Biochemist: A lone tyrosine stands out in this site on the target, a winged helix DNA-binding domain-containing protein. The binder is a 78-residue helical minibinder.

The target sequence is: MSDPQVPPALDKEIHHPTRLTVAAFLSGCAEAEFSAVRDYCGVSDSVLSKTVTALEKAGYVSVRKGYFGKRPRTWLSLTFTGRRALAAHLAALEQIAGAARRAGAEGAPPEA

The starting design is: SRAEVEAEFLRILEQYHRDPRSIPAASFPLILLYYAIRLPPKIRKKAFRLYRAVVAGDEDEIREALEELIEALRRRQQ

Predicted starting complex, target first:
């Protein structure tokens, strides 16, 4: 009851704005540090952490933890499953956007 | 290119602003998501504000967020 509906053609685990932004950013990277993803998305550590947890549970994001000196570091990447799921989700969005552009651009010229 | 994506998005937003019924109600929030992830962070946040307003059905917030986003994109088109 508290969650907005997700169209059936779209992936529930990706459709939220922050999740979509995180997945899209990671798709352009082999791997990215948590802080770089946070800064790109413009969210707090807490929000990103929850988003990553959800994507990890969905099997879409992989988390690698390590150290740089004494400082813990976290790296994020899309899994193979995540990359395929994102590609399908973006293709569906692109189809919807394309259809709206055609409808909004009016019909064909009179000759058509 | 980024300029072409922004120009496309601006045309769609102006179309919606003139006549919201010209774009299917179920499609418009998805169109917003499609374009938002391709925008710089500052503009992306404005698109997400509009997205949330549309999903909530908050007509006053929709109007305000839409006008702010259109203005921001127009400035970038210079």
């Amino acid at each position: 009851m508290s969650d907005p509906q997700v169209p059936p053609a779209l992936d529930k685990e990706i459709h939220h704005p922050t999740r979509l932004t995180v997945a899209a950013f990671l798709s352009g990277c082999a791997e990215a540090e948590f802080s770089a993803v946070r800064d790109y998305c413009g969210v707090s550590d807490s929000v990103l952490s929850k988003t990553v947890t959800a994507l990890e549970k969905a099997g879409y994001v992989s988390v690698r933890k390590g150290y740089f000196g004494k400082r813990p570091r976290t790296w994020l990447s899309l899994t193979f499953t995540g990359r395929r799921a994102l590609a399908a989700h973006l293709a569906a969005l692109e189809q919807i956007a394309g259809a709206a552009r055609r409808a909004g651009a009016e019909g064909a010229p009179p000759e058509a | 290119s980024r300029a072409e994506v922004e120009a496309e998005f601006l045309r769609i937003l102006e179309q919606y602003h003139r006549d919201p019924r010209s774009i299917p109600a179920a499609s418009f929030p998805l169109i917003l998501l499609y374009y938002a992830i391709r925008l710089p962070p500052k503009i992306r946040k404005k698109a997400f504000r509009l997205y949330r307003a549309v999903v909530a059905g908050d007509e006053d917030e929709i109007r305000e967020a839409l006008e702010e986003l259109i203005e921001a994109l127009r400035r970038r088109q210079q």

Structural biologist: That is target Tyr40, and the site also takes in the region around Pro17 and a largely nonpolar helix face from Leu90 to Gly104. Every structure and binding effect here is computed and would need confirming by experiment. Each trial is made from, and compared with, the best design so far, called the reference.

Biochemist: What comes of Ile23Val+Tyr34Thr, in a binder loop and helix 2?

Structural biologist: It ranks lower, with no reliable placement on the target. Binder Ile23 has no steady target contact, whereas Tyr34 lies against target Leu93, Glu94 and Ala97. Losing that broad ring is the likelier cause, though the edits are not separated.

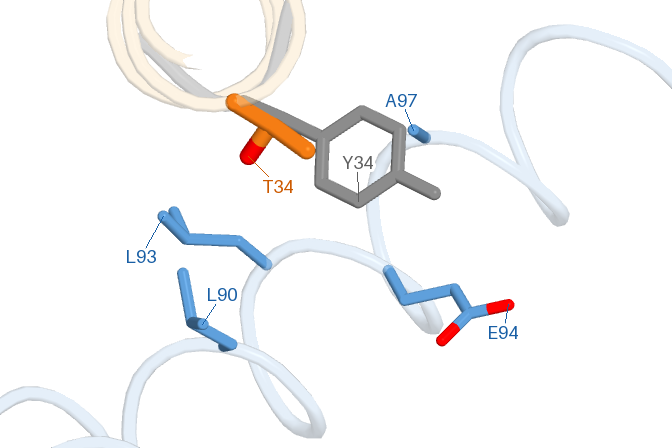
Tyr34Thr is overlaid on the earlier pose, with the old side chain gray, the new one orange, and target Leu90, Leu93, Glu94 and Ala97 blue. Dashes in these pictures mark polar contacts in a single prediction; only those that persist from model to model count as bonds in the text.

Biochemist: And Arg44Ala, in helix 3?

Structural biologist: That is predicted to destabilize the complex. Arg44 rests against target Tyr40 and hydrogen-bonds to it, including to its backbone. A methyl group offers neither the reach nor the donors, which may be why the variant finds no convincing pose.

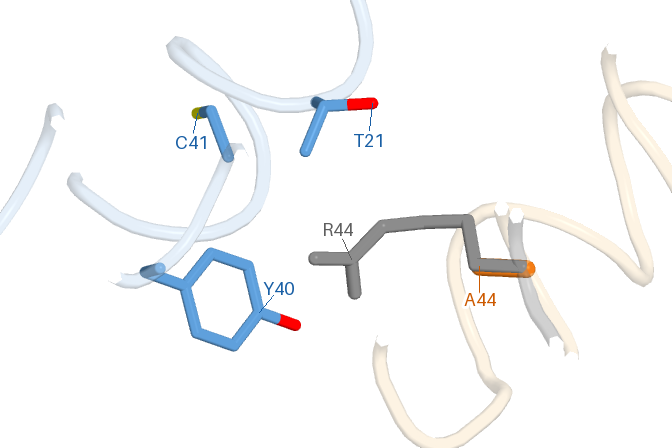
Arg44Ala is overlaid on the earlier pose beside target Thr21, Tyr40 and Cys41.

Biochemist: How does Ser27Ala+Phe48Pro fare, in helices 2 and 3?

Structural biologist: It ranks lower, and its docking is uncertain. Ser27 only grazes target Ile96, while Phe48 covers target Pro17. Proline removes the aromatic ring and could distort helix 3, but neither edit is tested alone.

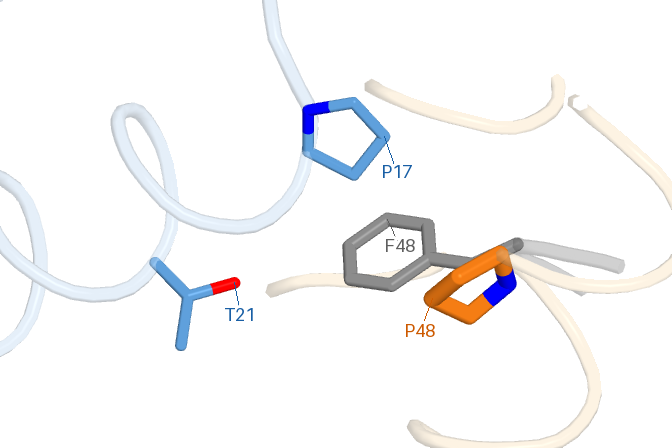
Phe48Pro is shown with target Pro17 and Thr21.

Biochemist: What about Ser27Asp?

Structural biologist: The modelled interface improves, and this becomes the reference. Aspartate packs against target Ile96, which serine hardly reaches. A carboxylate is an unusual partner for isoleucine, so that contact may not be the whole explanation.

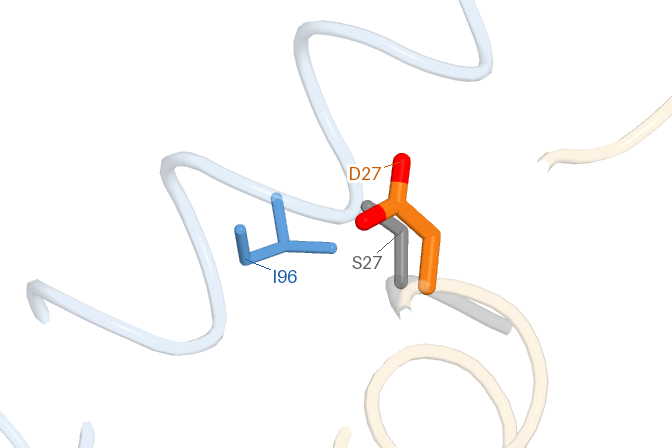
Ser27Asp is shown beside target Ile96.

Biochemist: What does Arg44Gln do?

Structural biologist: It is predicted to weaken binding. In the reference, arginine lies against target Thr21 and Tyr40 and hydrogen-bonds to the Tyr40 backbone. Glutamine merely brushes Tyr40, and binder Ile31 loses its packing on target Ala100. Polarity alone seems insufficient without arginine's length or charge.

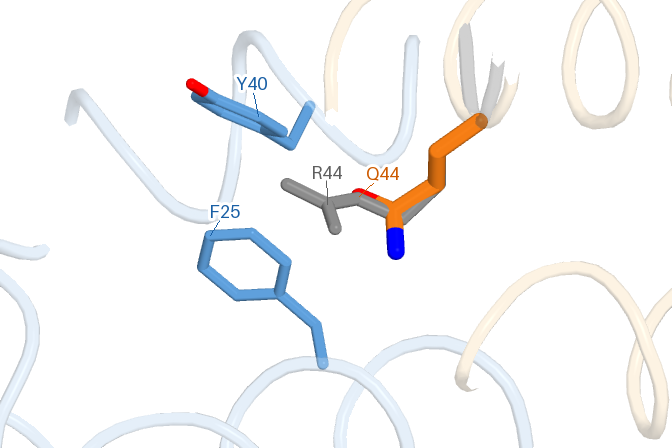
Arg44Gln appears near target Phe25 and Tyr40, with the old binder laid onto the new pose.

Biochemist: And Leu33Lys, in helix 2?

Structural biologist: It ranks far lower, with no dependable bound arrangement. Leu33 lightly touches target His15, Pro17, Leu20 and Leu93. Those surroundings are mostly nonpolar, so burying a charge there is probably costly.

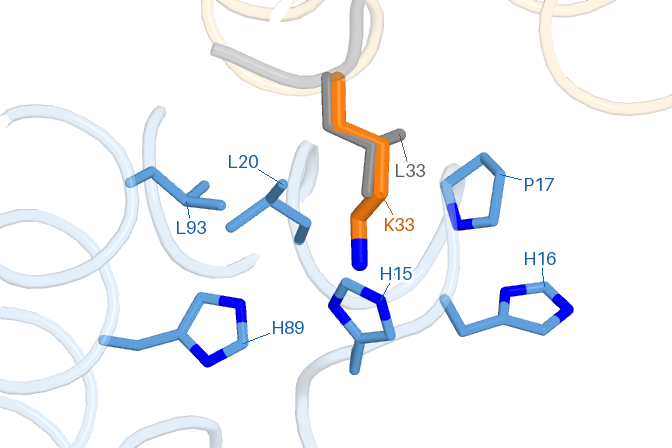
Leu33Lys is overlaid on the earlier pose among target His15, Pro17, Leu20 and Leu93.

Biochemist: How about Lys45Ile, in helix 3?

Structural biologist: The ranking is essentially unchanged, so the reference stays. Lysine rests on target Gly42, while isoleucine has no steady partner. That packing appears dispensable.

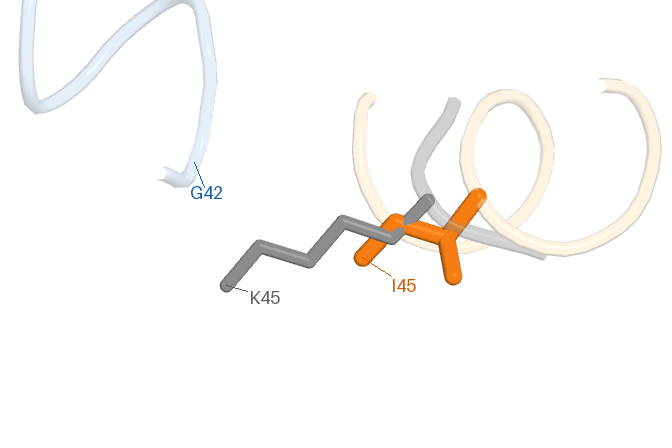
Lys45Ile is shown near target Gly42.

Biochemist: What happens with Gln15Arg, in helix 1?

Structural biologist: It is predicted to strengthen binding greatly and is carried forward. Glutamine makes no lasting contact, but arginine hydrogen-bonds to the backbone of target Ala100. Its extra length plausibly brings a donor within reach of a carbonyl toward the end of that target helix.

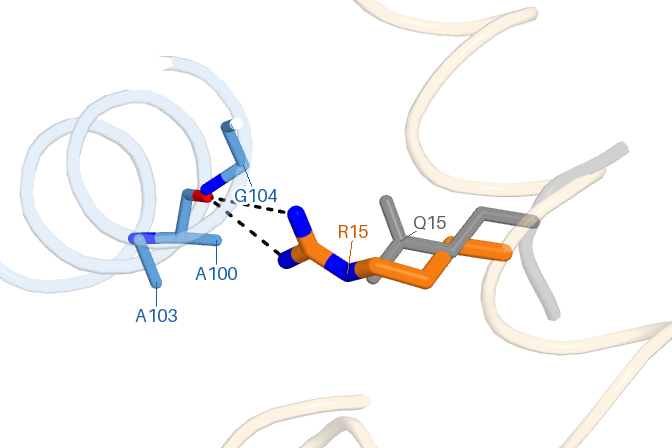
Gln15Arg is shown with target Ala100, Ala103 and Gly104.

Biochemist: And Lys45Arg?

Structural biologist: It ranks about level and is not kept. Both side chains only skim target Gly42, again suggesting a tolerant position.

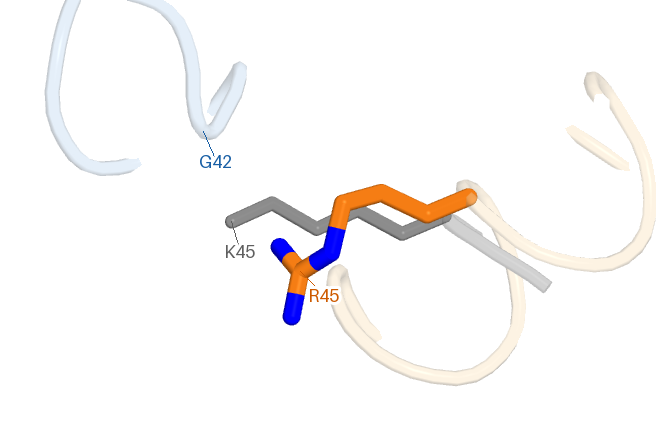
Lys45Arg is shown near target Gly42.

Biochemist: What follows from Asp27Thr?

Structural biologist: The modelled interface deteriorates sharply. Threonine packs against target Ile96 as aspartate does, although binder Tyr34 loses a hydrogen bond to target Glu94. Touching Ile96 seems not to be enough, and aspartate's charge or shape may matter.

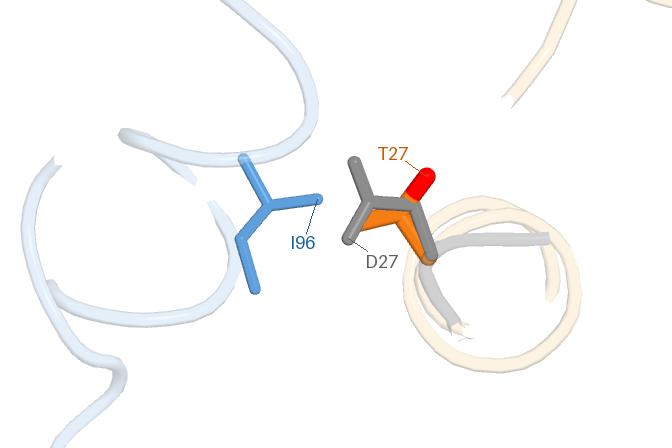
Asp27Thr is shown beside target Ile96.

Biochemist: How does Glu8Ile+Tyr51Arg do, in helices 1 and 3?

Structural biologist: It ranks far lower. Isoleucine keeps the packing on target Arg101 but loses glutamate's salt bridge. Tyr51 sits on target Pro17, whereas arginine only grazes Pro17 and His15. New packing of binder Leu33 on target Leu20, and of binder Tyr35 on target Ala97, does not compensate. Either edit, or both, could be responsible.

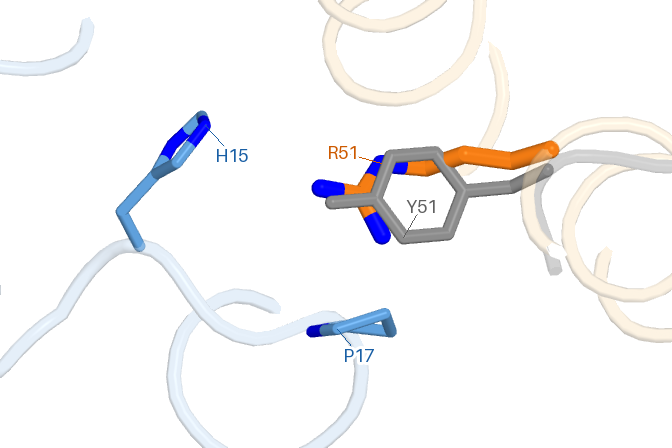
Tyr51Arg is shown with target His15 and Pro17.

Biochemist: What about Ile37Arg, in helix 2?

Structural biologist: That is predicted to destabilize the complex severely, and no trustworthy pose emerges. Ile37 nestles against target Leu20 and Ala24, a nonpolar patch that probably cannot accommodate a long, charged side chain.

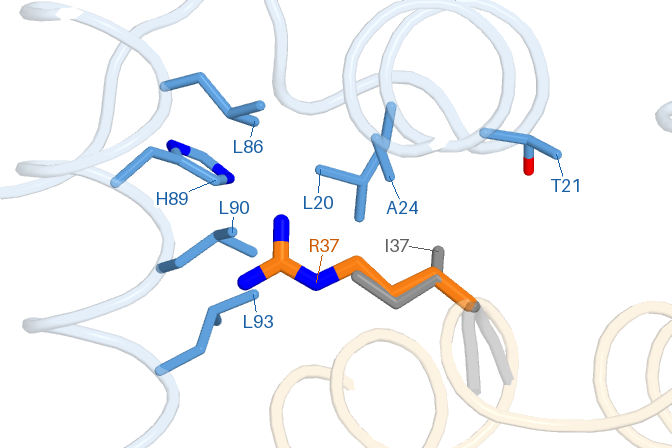
Ile37Arg is overlaid on the earlier pose near target Leu20, Thr21, Ala24 and Leu90.

Biochemist: And Arg15Gln+Asp27Asn?

Structural biologist: Together they are predicted to weaken binding greatly. Gln15 loses the backbone hydrogen bond to target Ala100 and just brushes Gly104. Asn27 still packs against target Ile96, while binder Tyr35 loses its hydrogen bond to target Arg101. Undoing the earlier gain at position 15 probably contributes, so asparagine's own effect is unresolved.

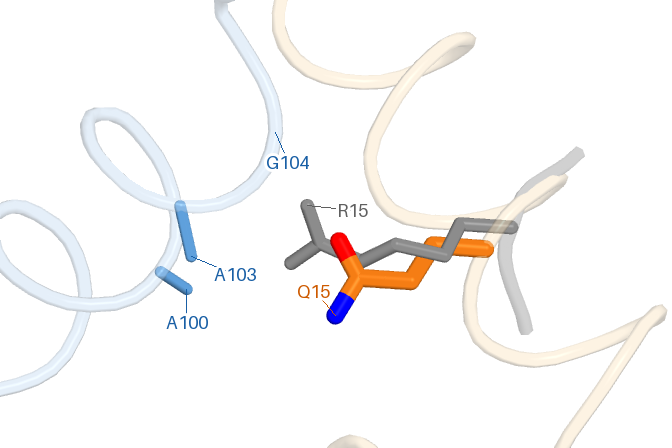
Arg15Gln is shown with target Ala100, Ala103 and Gly104.

Biochemist: What does Ile31Ala+Arg44Leu give, in helices 2 and 3?

Structural biologist: The design ranks far lower and cannot be placed with confidence. In the reference, Ile31 packs against target Ile96, and Arg44 engages target Thr21 and Tyr40. Alanine offers less nonpolar surface, and leucine's side chain cannot bond to the Tyr40 backbone, so both edits may cost something.

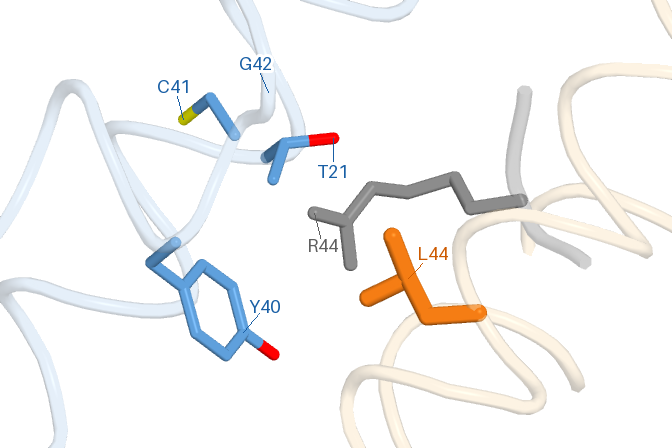
Arg44Leu is shown with target Thr21, Tyr40, Cys41 and Gly42.

Biochemist: How about Pro41Lys+Arg52Asp, both in helix 3?

Structural biologist: The pair is predicted to stabilize the complex and enters the reference. Pro41 scarcely meets target Tyr40, but lysine hydrogen-bonds to the backbone of target Asp39. Binder Lys45 also gains a hydrogen bond to the backbone of target Gly42. Position 52 has no steady target contact before or after. The new bonds are a plausible explanation, but an effect of the charge reversal cannot be excluded.

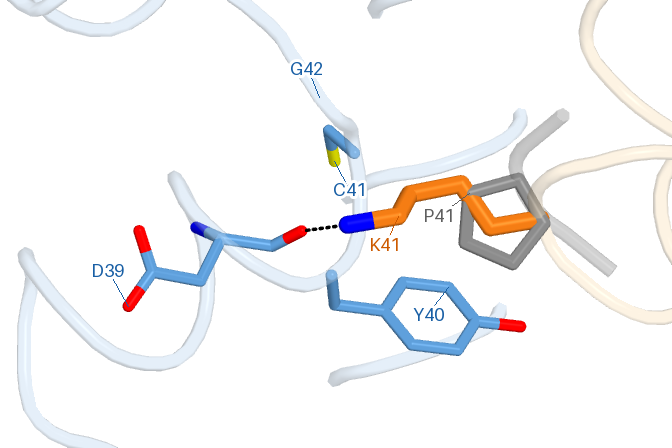
Pro41Lys is shown with target Asp39, Tyr40, Cys41 and Gly42.

Biochemist: And Arg38Leu, in helix 2?

Structural biologist: It ranks lower. Neither residue contacts the target steadily, yet neighboring binder Ile37 loses its packing on target Ala24. The effect may be indirect, through a small shift of the helix.

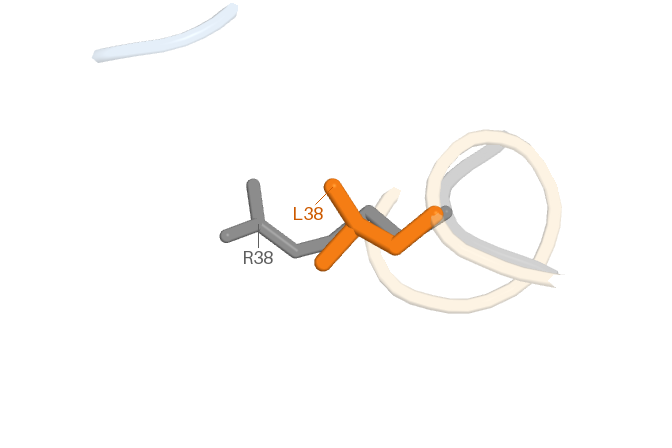
Arg38Leu is shown with no target residue close enough to draw.

Biochemist: What comes of Leu30Val+Leu33Thr, in the same helix?

Structural biologist: The modelled interface deteriorates. Leu30 reaches target Pro7, Leu10, Leu93 and Ile96, while valine retains only Leu10 and Ile96. Position 33 trades packing on target Pro17 for glancing contact with His15, Leu20 and Leu93. Binder Tyr35 also loses its bond to target Arg101, and binder Ile37 its packing on target Ala24. The shorter, beta-branched side chains probably fill the space less well, though their separate shares are unknown.

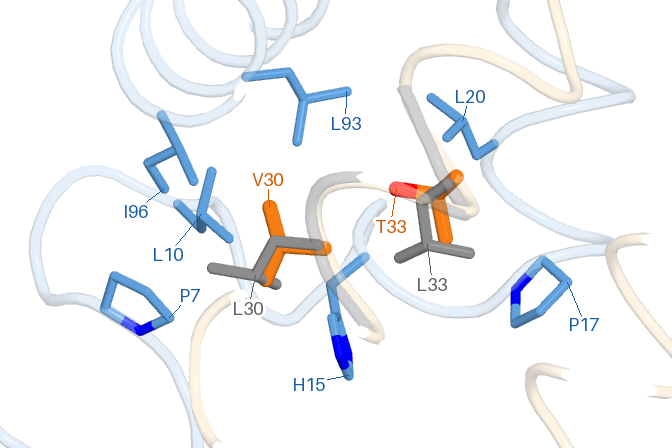
Leu30Val+Leu33Thr is shown with target Pro7, Leu10, His15, Pro17, Leu20, Leu93 and Ile96.

Biochemist: What about Ala7Gly, in helix 1?

Structural biologist: Predicted binding stays about the same, and the reference stands. Neither residue has a steady partner on the target.

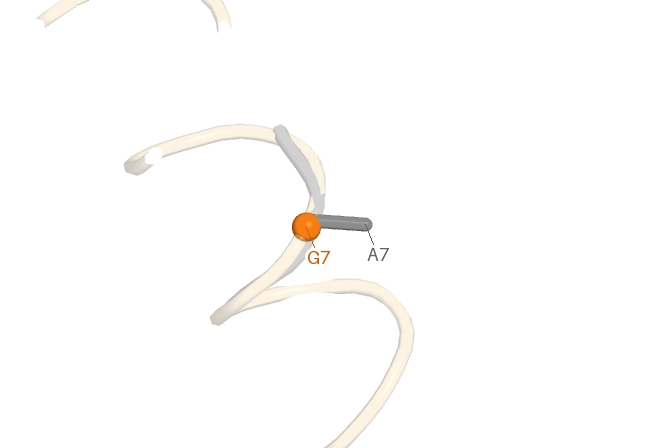
Ala7Gly is shown with no target residue near enough to draw.

Biochemist: How does Asp27Val fare?

Structural biologist: It ranks far lower. Aspartate's packing on target Ile96 dwindles to a light touch, binder Leu30 loses target Leu93, and binder Ile31 loses target Ile96. Like threonine, valine is uncharged and beta-branched, and either feature might unsettle this early part of helix 2.

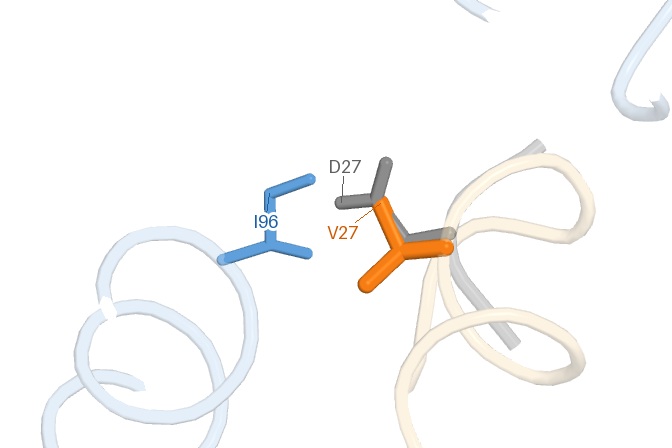
Asp27Val is shown beside target Ile96.

Biochemist: Which design comes out best overall?

Structural biologist: The one carrying Gln15Arg+Ser27Asp+Pro41Lys+Arg52Asp. It ranks far higher than the start, and its interface is predicted with confidence.

Its sequence is: SRAEVEAEFLRILERYHRDPRSIPAADFPLILLYYAIRLPKKIRKKAFRLYDAVVAGDEDEIREALEELIEALRRRQQ

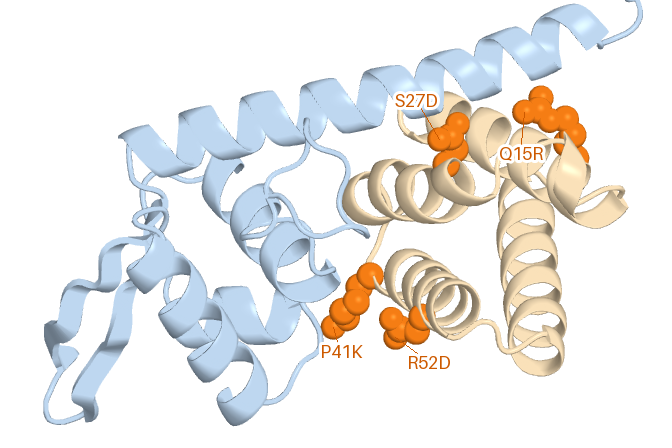
The whole final complex shows the target in pale blue and the binder in pale orange, with side chains that differ from the start as orange spheres.

Biochemist: So what does this target want from a binder?

Structural biologist: The predictions favor a nonpolar core on binder helix 2, with Leu30, Ile31, Leu33, Tyr34 and Ile37 covering the target surface around Leu10, Pro17, Leu20, Leu93 and Ile96. Binder Phe48 and Tyr51 add aromatic rings against target Pro17, although the evidence for the rings, and for Leu30 and Ile31, comes from paired edits.

Around that core, they favor long, positive donors that reach the target backbone: binder Arg15 to Ala100, Arg44 to Tyr40 and, less certainly, Lys41 to Asp39. Aspartate is preferred at binder position 27, and Glu8 and Tyr35 supply polar partners for target Arg101. Binder positions 7 and 45 tolerate the edits tried. The predictions disfavor positive charge at 33 or 37, threonine or valine at 27, leucine at 38, shorter replacements for Arg44, and trimming the large side chains of the core.